A tryptophan on a helix is the landmark of this site on fructose-bisphosphate aldolase from Bondarzewia mesenterica. The binder is a helical miniprotein of 79 residues. All structures and binding effects here are computed, not measured.

Target sequence: MAQIMYYGYVPTEEWLVQYGVKKNLGKADTPWHASCTVLNAAFDIFRRTGPGGCWKLPVVYVSGGKASCLAIASSNPMDQMPMPSPEKIQRLKEVLGTEREPQWYRYAG

Starting binder: MKKELKKLEKKLEKLLKKWKKDDKSSVEKGIKLVKEYLGIEKKSDEESKNFYRSNPSLLFDIAKKLLKKVKKVLKKLNQ

The binder's first and fourth helices meet that tryptophan, target W32. Its third helix lies against target F43, and its fourth also runs past the target's W55–L57 loop. Each step makes replacements in the parent sequence, the best design so far.

## Step 1: Helix 4

Q: True or false: K69A changes predicted binding very little.

A: False; it improves greatly. Binder K69 lies against target S35 and L39, whereas alanine only grazes W32 and S35. A long, charged side chain may be costly beside this largely nonpolar surface. K69A enters the parent sequence.

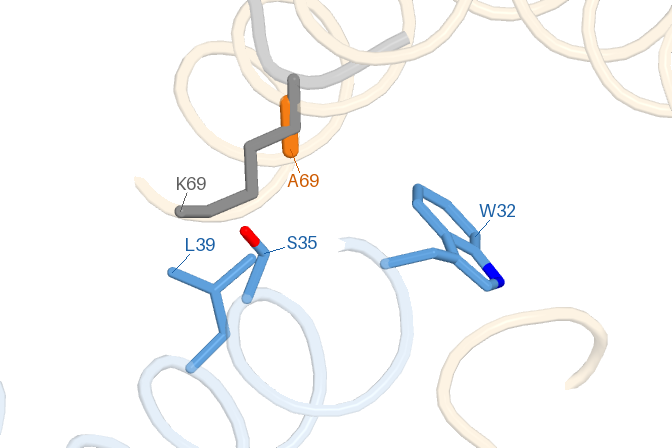
K69A near target W32, S35 and L39, with the old side chain gray, the new one orange and target residues blue. Each close-up shows one of several predicted models, with close polar atoms joined by dashes; the discussion ignores those that don't recur across predictions.

## Step 2: Three scattered sites

Q: Suppose L8Y, K43G and L58V are introduced. What happens to predicted binding?

A: It weakens sharply. In the parent, L8 touches target W32, L58 nestles against target F46 and W55–L57, and K43 has no lasting partner. The variant has no reliable pose, so the cause stays uncertain.

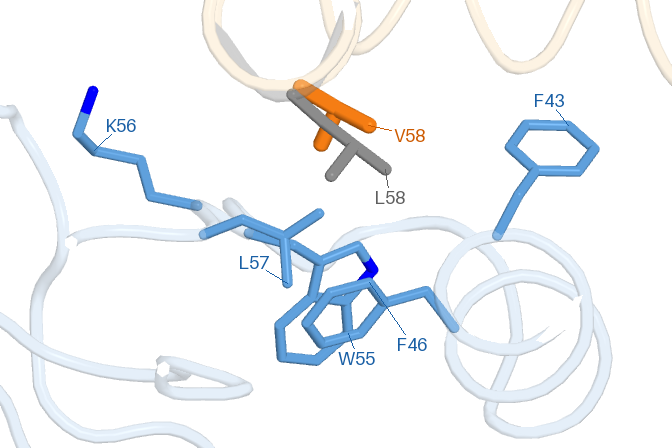
L58V laid onto the earlier pose, near target F46, W55 and K56.

## Step 3: Early helix 4

Q: What is the expected affinity change for S57H?

A: A large decrease. Serine sits against target K56, while histidine merely brushes V59. Binder N55 and L58 also lose hydrogen bonds to the target's W55 backbone, suggesting that the bulkier ring unseats this region.

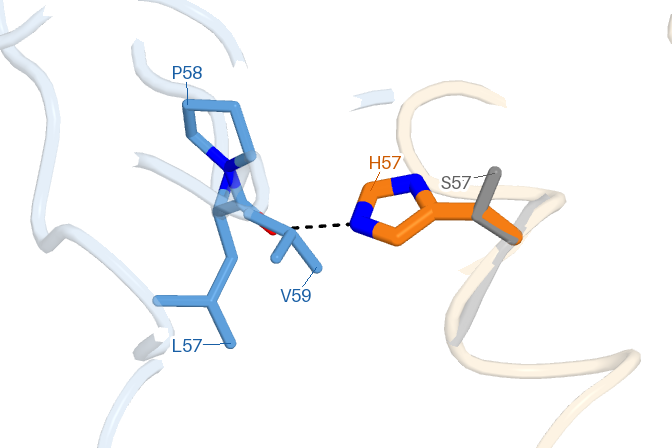
S57H, with the old binder laid onto the new pose, near target L57, P58 and V59.

## Step 4: Two tyrosines

Q: Is D61Y with V73Y predicted to bind more strongly, more weakly or the same?

A: Much more weakly. Y61 keeps the hydrogen bond to the target's L57 backbone but cannot replace aspartate's salt bridge to K56. Y73 reaches target P31 as well as W32, and binder F51 leaves target F46 and W55. The lost charge pair is plausibly, but not demonstrably, responsible.

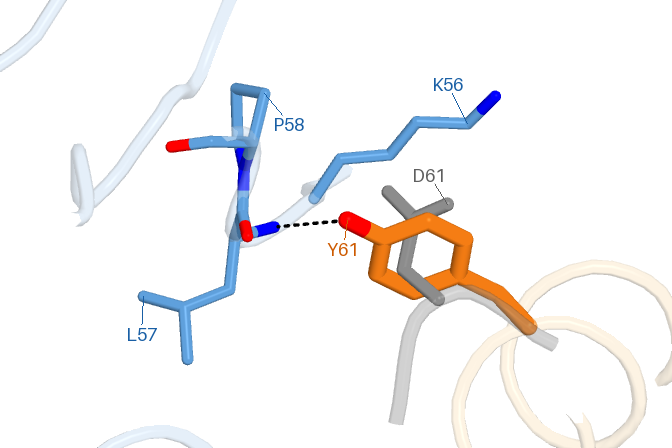
D61Y beside target K56, L57 and P58.

## Step 5: Polar side chains

Q: Were the binder to carry L5N, S48D and N55S, how would it fare?

A: Likely far worse than the parent. There, L5 contacts target W32, S48 contacts F43, and N55 hydrogen-bonds to the W55 backbone. The variant cannot be placed with confidence. More polar groups may suit the aromatic rings poorly, though no replacement is isolated.

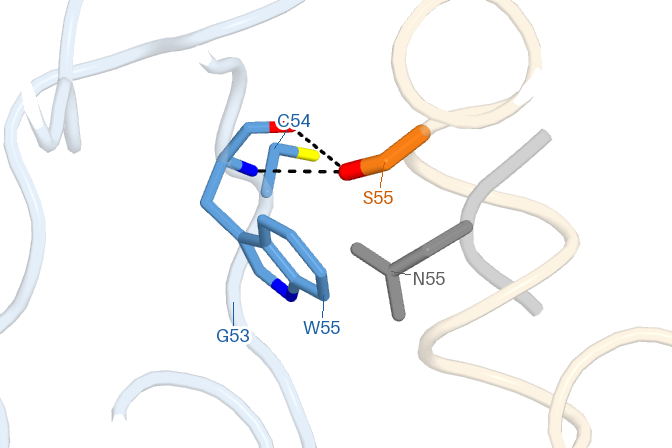
N55S near target G53, C54 and W55.

## Step 6: Loop and helix 4

Q: True or false: K43M, V70A and V73T together barely change predicted binding.

A: False; it improves. Where lysine has no steady partner, flexible, nonpolar methionine settles against target F43 and R47. A70 and T73 keep the valines' contact with target W32. Despite lost hydrogen bonds to the target's W55 backbone, the trio wins, sharing the credit, and joins the parent sequence.

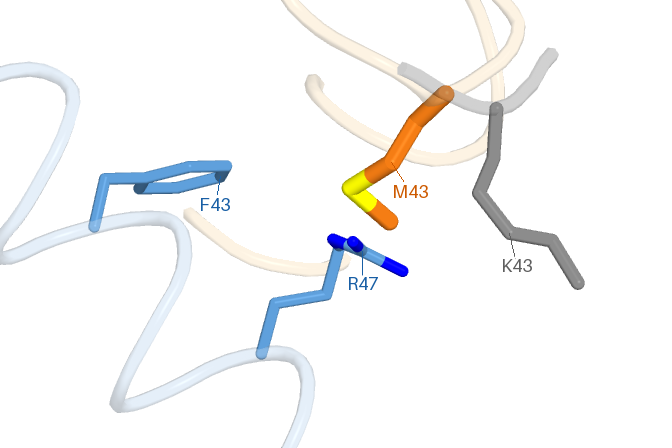
K43M beside target F43 and R47.

## Step 7: Branched side chains

Q: Suppose A63V, A70I and T73I are introduced. How does predicted binding respond?

A: It weakens. Position 63 stays off the interface. Both isoleucines still touch target W32, and I73 adds P31, but binder M1 and A69 lose W32. Extra bulk may push these neighbours off the ring.

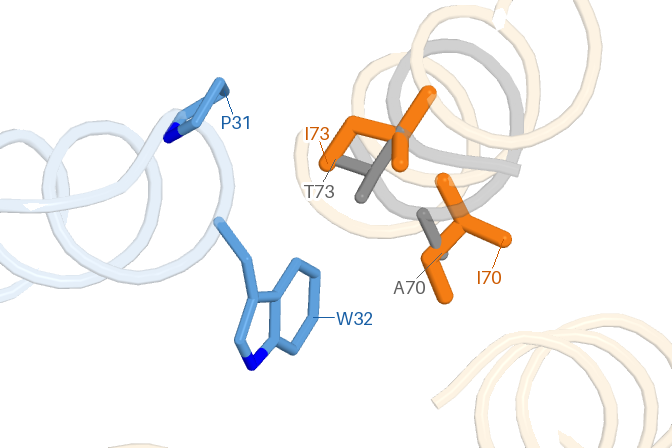
T73I and A70I beside target P31 and W32.

## Step 8: Helix 1

Q: What affinity change is expected from L5Q?

A: A large decrease. Both side chains touch target W32, so the contacts alone do not explain it. A polar amide probably covers the ring less favorably than leucine, which also fits L5N in step 5.

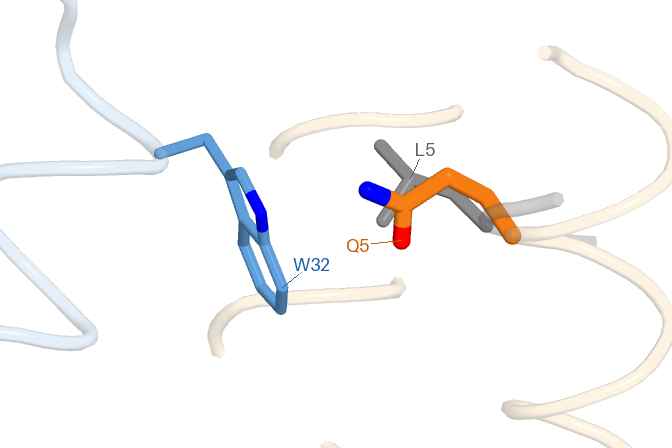
L5Q beside target W32.

## Step 9: A loop lysine

Q: Sort I40K by predicted binding: stronger, weaker or no change.

A: No real change. Isoleucine only skims target N40, while lysine rests on L25 and N40. The added contact brings no evident benefit, and the parent keeps I40.

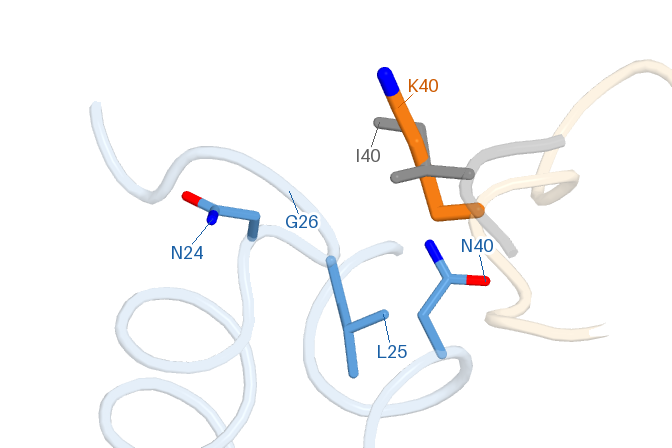
I40K near target L25 and N40.

## Step 10: Before helix 4

Q: Were the binder to carry N55I, how would it compare with the parent?

A: Likely much worse. Asparagine lightly touches target G53–W55. Isoleucine instead contacts target F43, which binder F51 and Y52 both lose, and F51 shifts toward target G50 and P51. The new hydrophobic group seems to displace the existing aromatic packing.

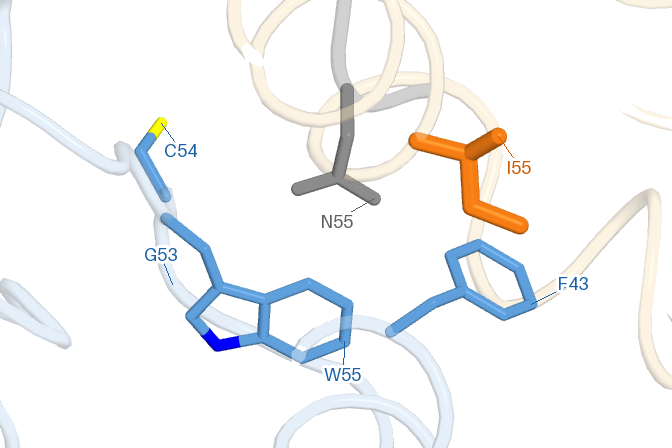
N55I near target F43, G53, C54 and W55.

## Step 11: Around the aromatic patch

Q: True or false: E41L, F51Y and I62H leave predicted binding nearly unchanged.

A: False; it deteriorates greatly. Unlike glutamate, L41 reaches target N40 and F43. Y51 hydrogen-bonds to target W55 but loses F46 and R47, while H62 keeps F43 and adds W55. Polar groups may disturb this hydrophobic patch, but the effects cannot be separated.

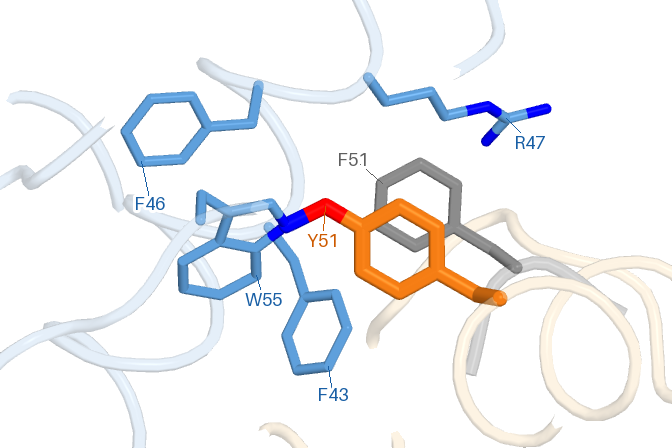
F51Y among target F43, F46, R47 and W55.

## Step 12: Along helix 4

Q: Suppose K65I and T73D are introduced. What becomes of predicted binding?

A: It weakens sharply. I65 still touches target L39 and L57 but lacks lysine's hydrogen bonds to the L57 backbone and S68. D73 puts a charge against target W32 in place of threonine. Either could be costly.

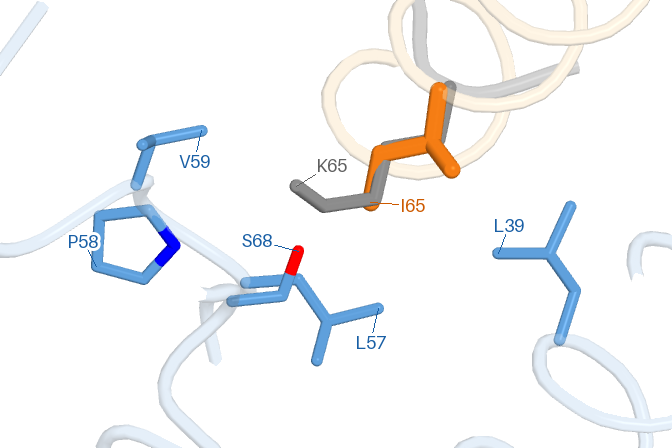
K65I near target L39, L57 and S68.

## Step 13: Neighbouring turns

Q: What is the expected affinity change for K65Y with A69K?

A: A decrease. Y65 trades lysine's hydrogen bonds for one to target E13 and lies on S35, V38 and L39. K69 keeps W32, adds S35 and forms a salt bridge with E13. These gains apparently fail to offset losing both K65 and the alanine favored in step 1.

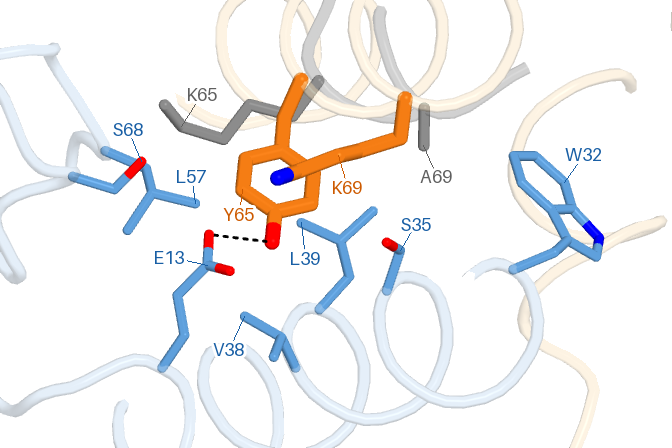
K65Y and A69K near target E13, W32, S35 and L39.

## Step 14: Loop charges

Q: Sort E41S with M43E by predicted binding: stronger, weaker or no change.

A: Essentially no change. Position 41 has no stable contact either way. E43 gives up methionine's contact with target F43 but forms a salt bridge with R47, perhaps an even trade. The parent stays.

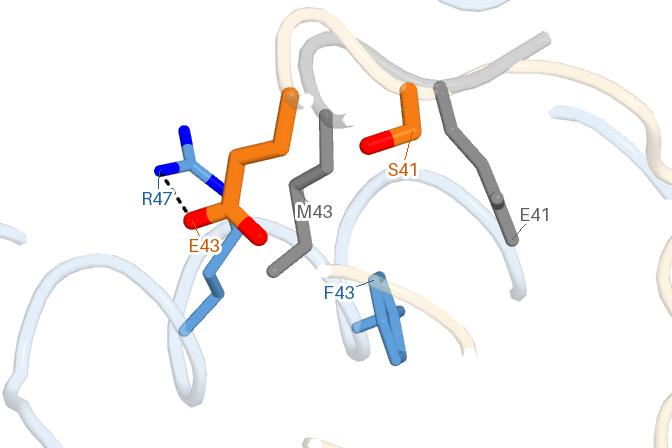
M43E and E41S near target F43 and R47.

## Step 15: Leucine and lysine

Q: Were the binder to carry L38I and K65Y, how would it fare?

A: Likely worse than the parent. I38 keeps target L39 but exchanges C36 for N40. Y65 again abandons target L57 and S68 for E13. Binder F51 also loses target F46, R47 and W55, and binder K42 nears the like-charged target R48. Losing K65 is a recurring suspect, though never tested alone.

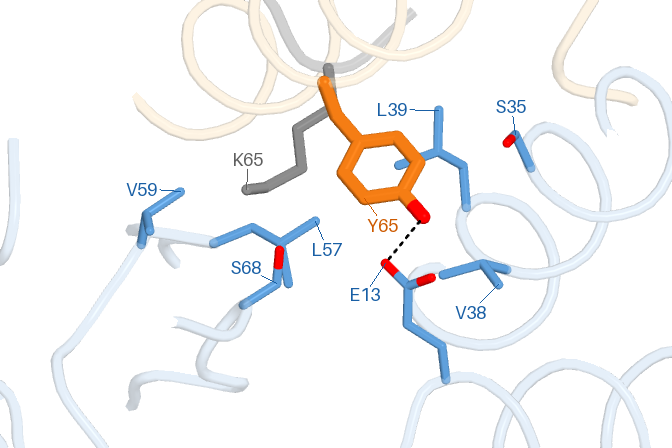
K65Y near target E13, L39, L57 and S68.

## Step 16: Helix 2 and loop

Q: True or false: L33I with K42G has little effect on predicted binding.

A: False; it improves. Position 33 stays away from the target, and glycine gives up lysine's contact with target L25. Binder I40, however, now lies against target N40, D44 and R47. Glycine may let the loop settle closer, although L33I could contribute. Both are kept.

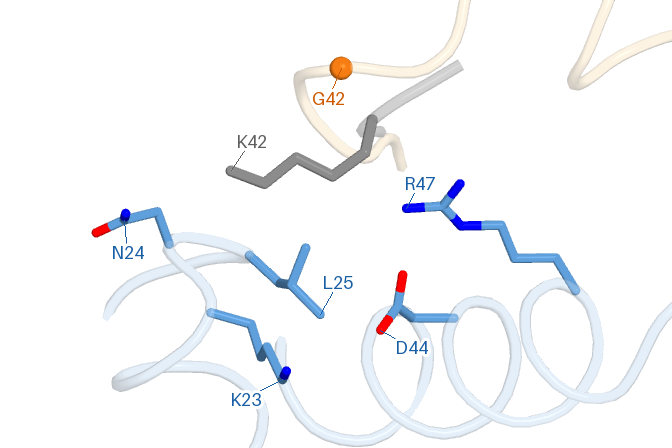
K42G near target L25, D44 and R47.

## What this target wants

The best design carries L33I, K42G, K43M, K69A, V70A and V73T, and is predicted to bind far better than the start.

Final binder: MKKELKKLEKKLEKLLKKWKKDDKSSVEKGIKIVKEYLGIEGMSDEESKNFYRSNPSLLFDIAKKLLKAAKKTLKKLNQ

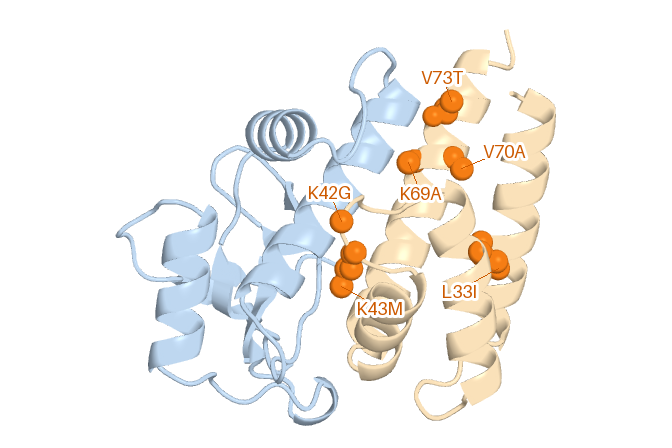
The final complex, target pale blue and binder pale orange, with side chains that differ from the start as orange spheres.

Around target W32, the predictions favor leucines at binder positions 5, 8 and 66, with small, uncharged residues at 69, 70 and 73. The target's F43, F46 and W55 patch suits the hydrophobic F51 and L58, with Y52 alongside. In the binder's loop, L38 and I40 cover the adjoining helix surface, helped perhaps by G42, and position 43 accepts methionine or glutamate beside target R47.

Along the target's K56–L57 stretch, the predictions favor a small S57, an acidic D61 and the hydrogen-bonding K65. They discourage a polar residue at binder position 5, isoleucine at 55, histidine at 57 and lysine at 69. Less certainly, since those replacements come in groups, they also discourage bulk at 70 and 73 and polar groups at 51 and 62.